# A nanobody against 8-oxo-dGTP diphosphatase

The target is a bacterial 8-oxo-dGTP diphosphatase: MKPTLNVVAGIIWRNEHYLAVERPEGANMAGWWEFPGGKIEESETAEQALVRELQEELGITPQKFSFWQEVSHIYDDFTVQLHFYHVREFSGEVQALEQQKMEWIDPNHTVSLPFLPADIPIVEALHL

The starting nanobody, numbered sequentially like the target, is: QVKLEESGGGLVQAGGSLRLSCAASGRTFGNYDMGWFRQTPGKERELVAAISGDGSITHYADSVKGRFTISRDNAKSTVYLQMNSLKPEDTAVYYCAAAVYYLTEDYWGPGTQVTVSS

This is the structural model for those sequences.
């Protein structure tokens, strides 16, 4: 039986732009990019995980957020179940607490950042 | 842990073709999203092409779209980059990269030089 890994991701909005982050591996400037988030722990709801991950990674506390959609990606040894939330309001100032690069993306423009392939359909769905 | 090794680089005339290969060893290859990046001296590494673990999603940089094709053979633990209609501006070190979507573990090969002469 193939395990399912549950992941939460936040589409964090500020001034009609959403936030993308570079994966922390990037000592070089050109690494893979993704939405902020992480694994949902066994003792958490998706919403609890979203709050925890955004506090840990960015120093913000989501205050107005809602479920958007769920996406599955099937790999040989596991399935990843992604739970995307729109984050419309938050407290705190966005900080790179993991020393990650960050970009605010205008959904009216073509995105050139090297997103993980699994995120490409989400980036396309956000494009206006 | 996975180890990546690129091959197939070299010198080619403009208009020519090369096929890069990236062999993976160690863990199950189908658990990784894969990509090709390239870097010229003094510039940041840039994405060339990417492919999801099962091959269902591909993406290309605008500068190579229509000329390059990424593919993978999970049975052989190999990802390929077919490079056609090569231009001098394609000259770079090409790196194979692997990522697991939800983890921070990213893997990179040592790179292979591609030189396109006019």
């Amino acid at each position: 039986m193939k395990p399912t890994l549950n992941v939460v991701a936040g589409i964090i909005w500020r001034n009609e732009h959403y936030l993308a982050v570079e994966r922390p591996e990037g000592a070089n400037m050109a690494g893979w990019w993704e939405f902020p988030g992480g694994k949902i722990e066994e003792s958490e709801t998706a919403e609890q995980a979203l709050v925890r991950e955004l506090q840990e990674e960015l120093g913000i506390t989501p205050q107005k957020f809602s479920f958007w959609q769920e996406v599955s990606h099937i790999y040989d040894d596991f399935t990843v179940q992604l739970h995307f939330y729109h984050v419309r309001e938050f407290s705190g100032e966005v900080q790179a607490l993991e020393q990650q690069k960050m970009e605010w993306i205008d959904p009216n423009h073509t995105v050139s950042l090297p997103f993980l392939p699994a995120d490409i359909p989400i980036v396309e769905a956000l494009h206006l | 842990q996975v180890k990546l090794e690129e091959s197939g680089g070299g010198l080619v005339q403009a208009g020519g073709s090369l096929r890069l290969s990236c062999a993976a060893s160690g863990r199950t290859f189908g658990n990784y999203d894969m990509g090709w990046f390239r870097q010229t001296p003094g510039k940041e590494r840039e994405l060339v092409a990417a492919i999801s673990g099962d091959g269902s999603i591909t993406h290309y940089a605008d500068s190579v779209k229509g000329r390059f094709t990424i593919s993978r053979d999970n049975a052989k633990s190999t990802v390929y980059l077919q490079m056609n209609s090569l231009k001098p501006e394609d000259t770079a070190v090409y790196y194979c990269a692997a990522a697991v979507y939800y983890l921070t573990e990213d893997y990179w090969g040592p790179g292979t030089q591609v030189t396109v002469s006019s």

All structures and binding outcomes here are computed predictions, and none comes from an assay.

## Contacts across the CDR loops

Round 1 makes V100D in the binder's CDR3, and predicted affinity increases relative to the starting design. Both residues hydrogen-bond to target R23 through the backbone, so the benefit has no clear local explanation. Nearby, binder Y102 gains a backbone hydrogen bond to target K39, while a few packing contacts disappear elsewhere. This variant becomes the working design.

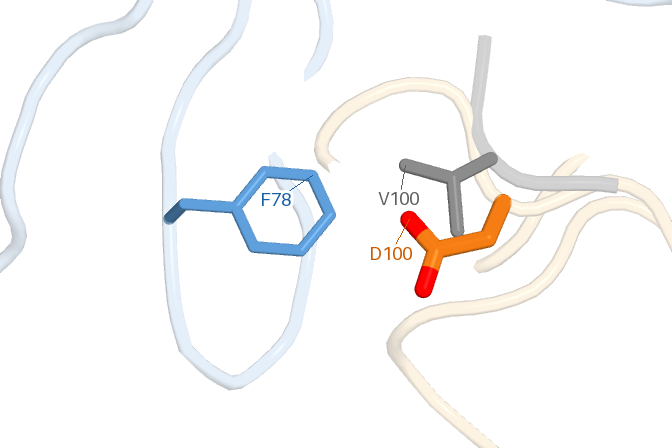
V100D near target F78, with the old side chain gray, the new one orange and the target blue. Dashes in these pictures mark polar contacts in a single prediction; some don't hold up in repeat predictions, and the text doesn't count them.

Versus the working design, N31D in CDR1 is predicted to bind about equally well. Aspartate, similar in shape to asparagine, keeps the hydrogen bonds to the backbone of target D76 and D77 and the packing against D77 and F78. Another hydrogen bond to D77 gives way to a close approach of like charges, apparently at little net cost. N31 stays.

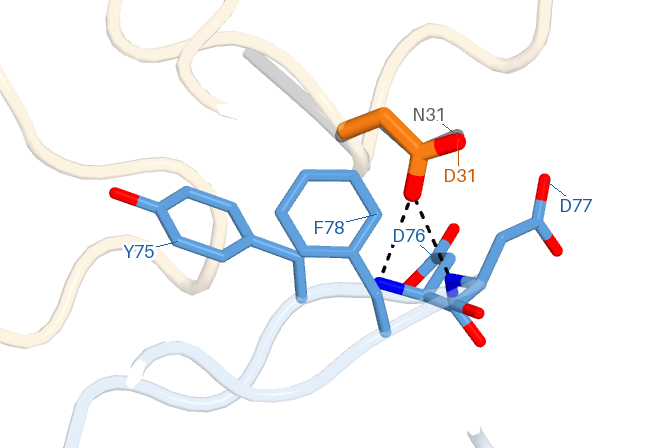
N31D with target Y75, D76, D77 and F78.

For I57T in CDR2, the prediction gives a large advantage to the working design. Isoleucine rests against target I120 and P121, whereas threonine reaches only I120. A shorter, more polar side chain probably covers this hydrophobic patch less well.

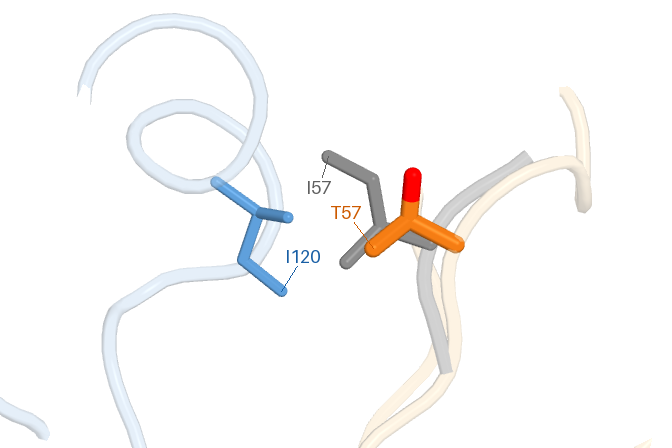
I57T beside target I120, with the old binder superimposed on the new pose.

With G30N in CDR1, predicted affinity falls sharply. Glycine forms a backbone-to-backbone hydrogen bond with target D76, which asparagine only grazes. Binder T28 and N31 also lose contacts with target D76 and D77, and new packing on target Y75 and H73 does not compensate. The loop may need a backbone shape that glycine adopts most easily.

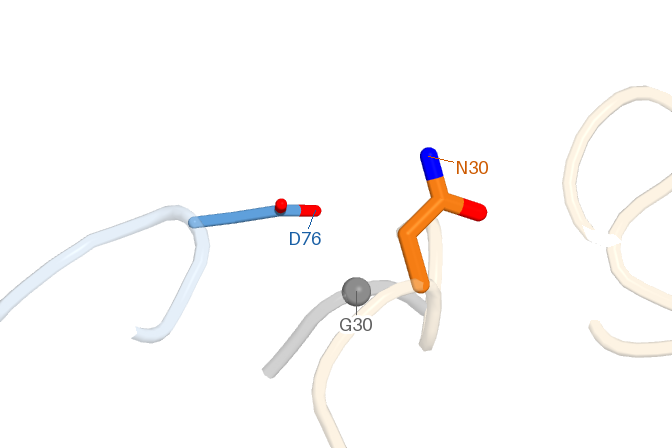
G30N beside target D76.

## CDR3 and the target's hydrophobic surface

In round 5, A99V is predicted to bind better than the working design. Alanine touches target W32, while valine reaches both W32 and L116, plausibly filling spare hydrophobic space. Binder Y101 gains packing on target Y75 and a hydrogen bond to the backbone of A118, although some contacts go, including binder D100's bond to target R23. The change is carried forward.

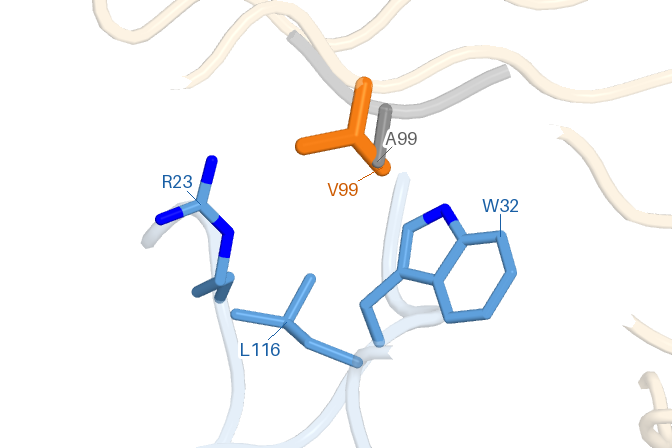
A99V with target R23, W32 and L116.

Comparing Y102W with the working design, the predicted advantage goes to the variant. Both side chains lie against target P3, L5 and F78, and the backbone hydrogen bond to K39 persists. Since the partners are the same, the gain may come from the larger ring covering them more fully. W102 joins D100 and V99 in the working design.

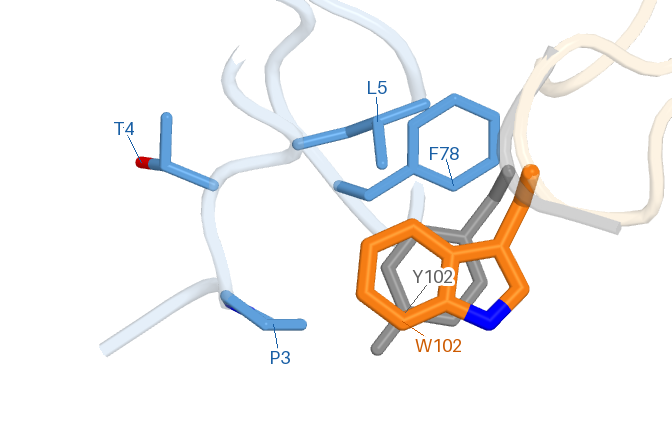
Y102W with target P3, T4, L5 and F78.

## The target's acidic loop and hydrophobic contacts

N31W greatly lowers predicted affinity. Tryptophan still packs against target D77 and F78 and hydrogen-bonds to D77, but the bonds to the backbone of D76 and D77 disappear. Binder T28 and G30 lose their hydrogen bonds to this loop too. Together with N31D, this suggests that the site suits a compact polar residue.

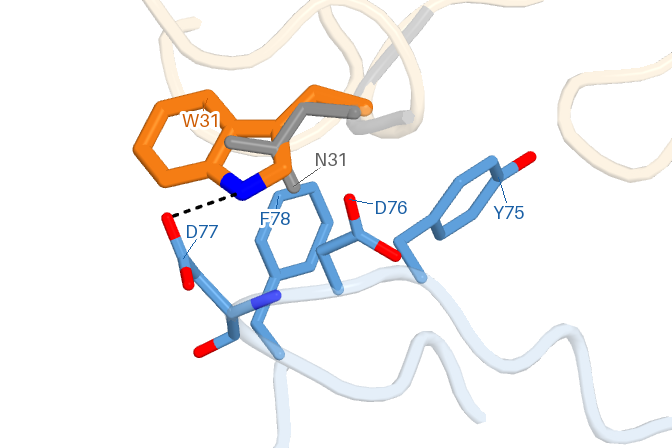
N31W with target Y75, D76, D77 and F78.

Versus the working design, A50P in CDR2 is predicted to bind worse. Proline trades alanine's contact with target W32 for packing on P117 and I120. Binder T28 and G30 lose their hydrogen bonds to the target, and binder R45 leaves target M29. Such scattered losses suggest that the rigid ring shifts how the nanobody sits.

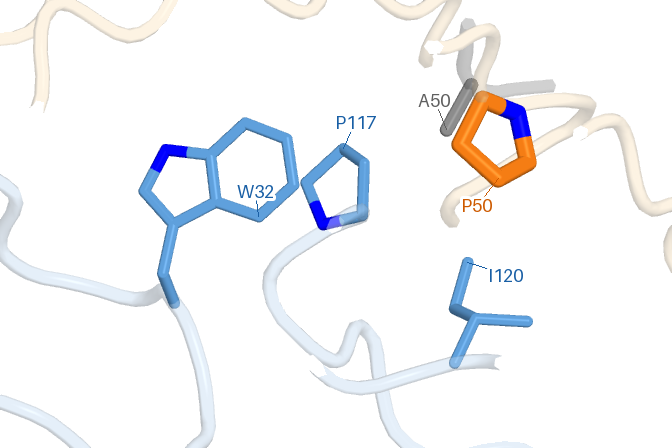
A50P with target W32, P117 and I120.

T28K in CDR1 against the working design is roughly a predicted tie. Threonine packs on target D76 and hydrogen-bonds to D77, while lysine forms a salt bridge with D77. The opposite charges suit each other, but one polar interaction may simply be replacing another of similar value. T28 is retained.

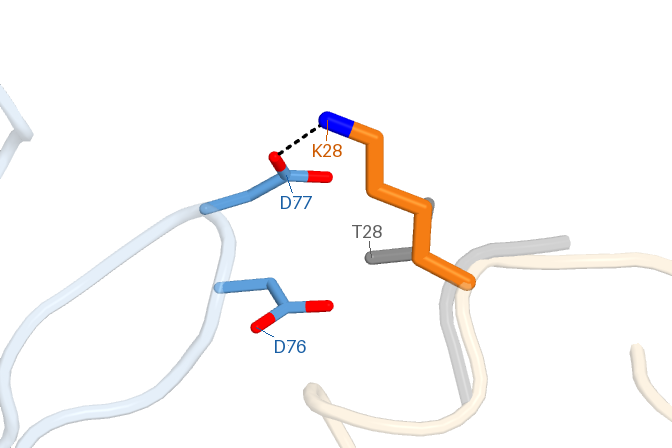
T28K with target D76 and D77.

Round 10 makes Y101A in CDR3, and predicted affinity drops steeply. Tyrosine sits among target Y75, V80, L116 and A118 and hydrogen-bonds to the A118 backbone. Alanine makes only faint contact with Y75 and V80, and binder W102 loses target P3. The tyrosine appears to be an anchor that a methyl group cannot replace.

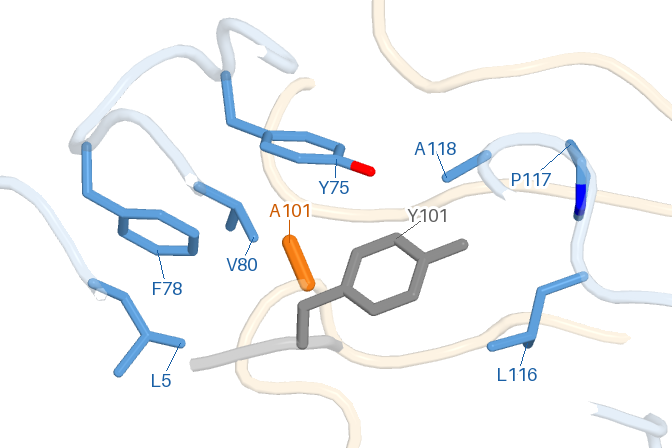
Y101A with target L5, Y75, F78, V80, L116, P117 and A118.

Back in CDR1, G30V is predicted to bind worse than the working design. Valine packs against target D76, but glycine's backbone hydrogen bond is gone, as is the bond from binder T28 to target D77. The added packing seems a poor exchange for these polar contacts.

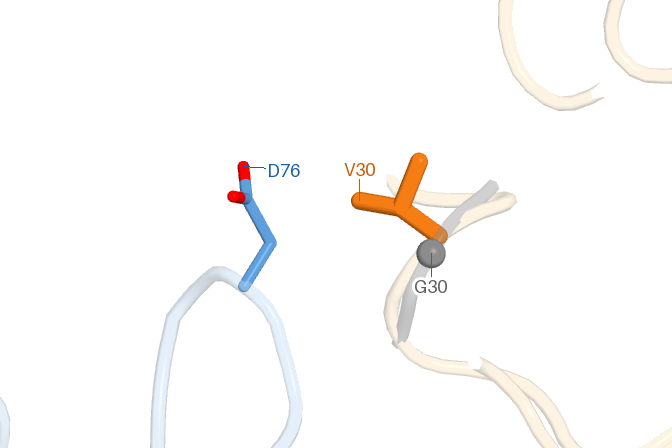
G30V beside target D76.

For G30W, the prediction strongly favors the working design. Despite its size, tryptophan scarcely meets target D76, and the same hydrogen bonds are lost as with valine. A new bond from binder T104 to target K39 does not make up the difference. Polar, branched and aromatic replacements all disturb this loop, which supports a role for glycine's backbone freedom.

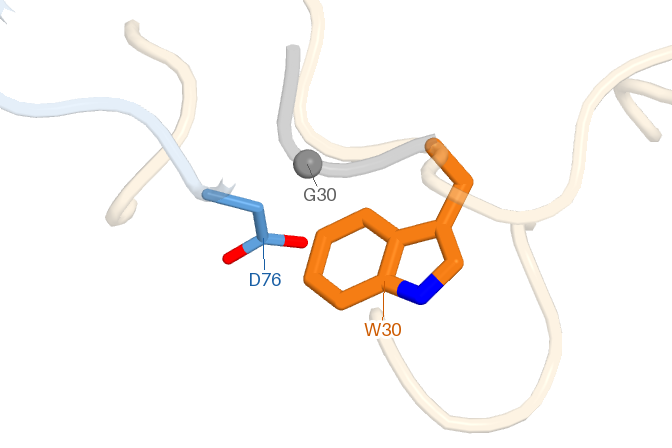
G30W beside target D76.

## The CDR2 edge and the CDR3 loop

With D54T in CDR2, predicted affinity decreases markedly. Aspartate only brushes target I74, and threonine has no stable target contact, so direct interactions explain little. However, binder T28, G30 and N31 all lose hydrogen bonds to target D76 or D77. D54 may therefore help position the binder's loops indirectly.

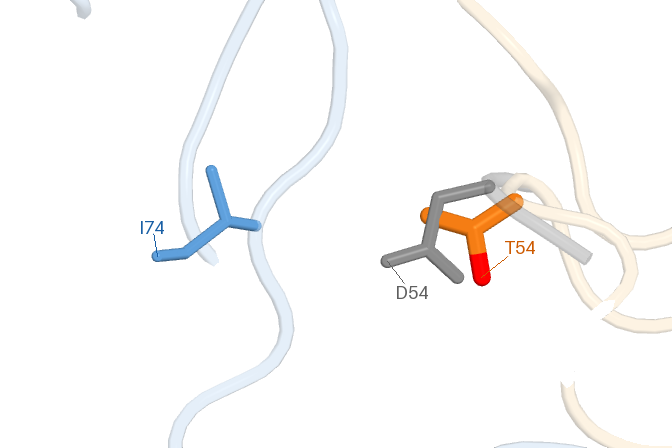
D54T near target I74.

Versus the working design, V99M in CDR3 is predicted to bind far worse. Valine fits against target W32 and L116, but the methionine variant yields no reliable pose, so its contacts cannot be read. One possibility is that the space accommodates valine but not a longer chain.

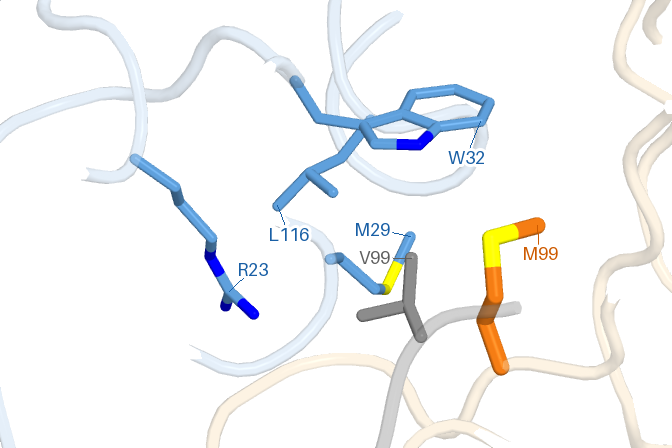
V99M with target R23, M29, W32 and L116.

D100E against the working design gives a large predicted advantage to the working design. Aspartate lies only loosely against target R23 and F78, while glutamate restores the backbone hydrogen bond to R23. Binder Y101 gains contacts with target R23, L82 and D119 but loses Y75 and its bond to A118, and binder W102 loses target P3. The charge is unchanged, so the extra length may be unsettling the neighboring aromatic residues.

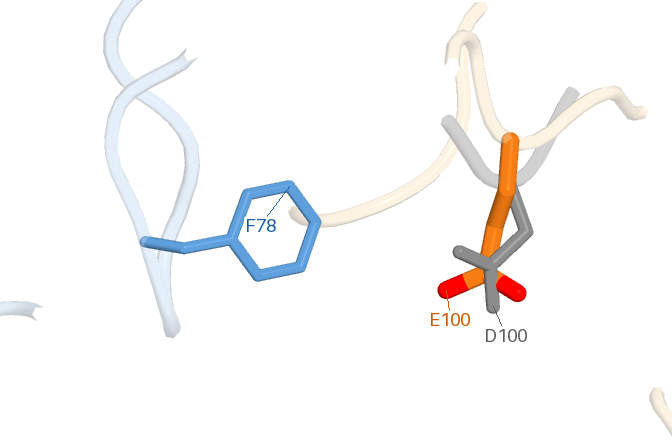
D100E near target F78.

Round 16 makes D106G in CDR3, and predicted affinity roughly matches the working design. Aspartate forms a salt bridge with target R23 and packs on E25, whereas glycine merely skims N28 and M29. The salt bridge apparently adds little overall, perhaps because acidic E25 lies so close. D106 stays.

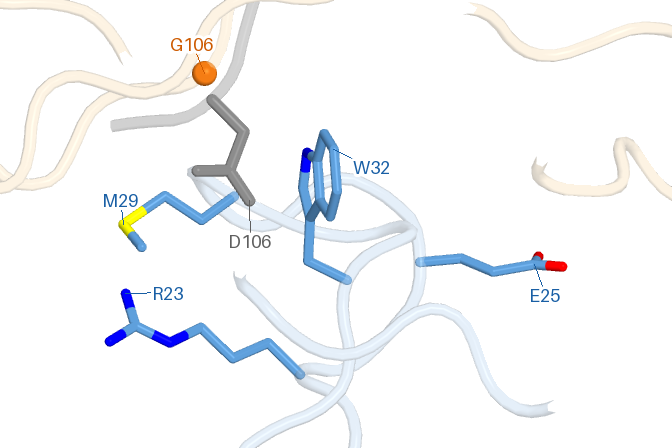
D106G with target R23, E25, M29 and W32.

A98M in CDR3 is predicted to bind much worse than the working design. Alanine has only marginal contact with target W32, and the variant cannot be placed on the target with confidence. The contacts offer no explanation, though a larger side chain might disrupt the base of the loop.

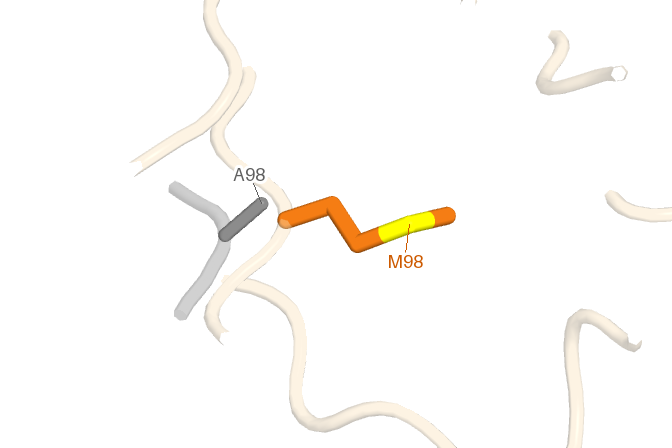
A98M, with no target residue close enough to be drawn.

For D54Y in CDR2, the predicted advantage lies heavily with the working design. Where aspartate hardly reaches target I74, tyrosine packs on I74, Y75 and D76 and hydrogen-bonds to D76. These added contacts do not explain the decline. Since threonine also fares poorly, aspartate's charge or its influence on loop shape may matter more than direct contact.

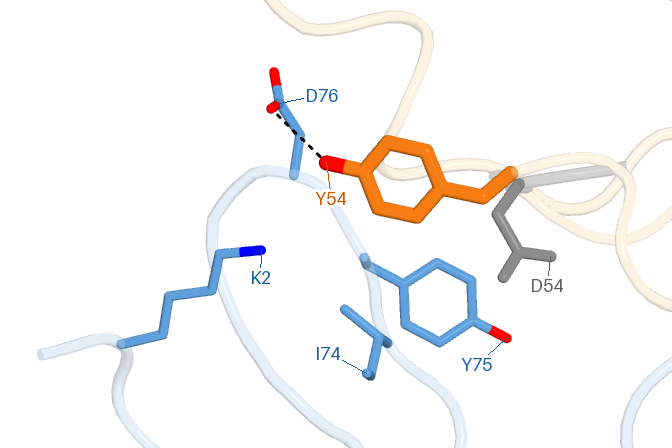
D54Y with target K2, I74, Y75 and D76.

## What the target wants from a binder

The best design combines A99V, V100D and Y102W. It has a confidently modelled interface and is predicted to bind far better than the starting nanobody.

Its sequence is: QVKLEESGGGLVQAGGSLRLSCAASGRTFGNYDMGWFRQTPGKERELVAAISGDGSITHYADSVKGRFTISRDNAKSTVYLQMNSLKPEDTAVYYCAAVDYWLTEDYWGPGTQVTVSS

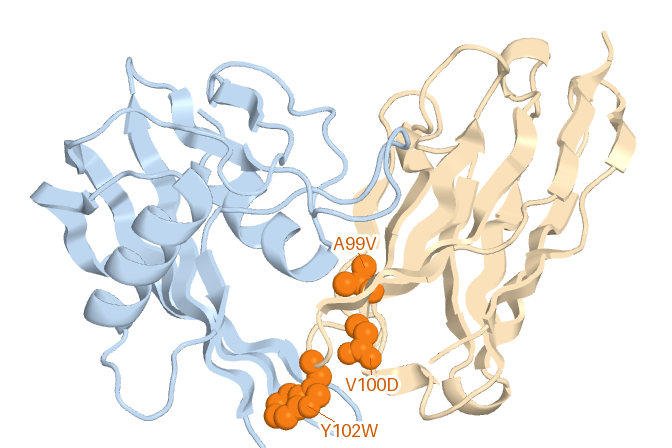
The final complex, with the target pale blue, the binder pale orange and the side chains that differ from the start as orange spheres.

The predictions favor a closely fitted, largely hydrophobic CDR3. Binder position 99 suits valine against target W32 and L116. Position 101 suits tyrosine, which packs among target Y75, V80, L116 and A118 and also supplies a hydrogen bond. Position 102 suits tryptophan over target P3, L5 and F78. Between these anchors, aspartate at 100 is preferred to valine or glutamate.

At the target's D76–D77 loop, the predictions favor glycine at binder position 30 and a compact polar residue at 31. In CDR2, they favor alanine at 50, aspartate at 54 and hydrophobic isoleucine at 57, against target I120 and P121. Binder F37 and L47 also cover target W32 and P114, though their contribution is untested. Positions 28 and 106 appear more tolerant, since adding or removing a salt bridge there makes little predicted difference.

The changes to avoid, by these predictions, are replacing binder G30 or D54, shrinking I57 or Y101, and introducing tryptophan at 31, proline at 50 or methionine at 98 or 99. Extra contacts alone are a poor guide: added bulk is favored where it extends hydrophobic packing and leaves CDR1's hydrogen bonds intact.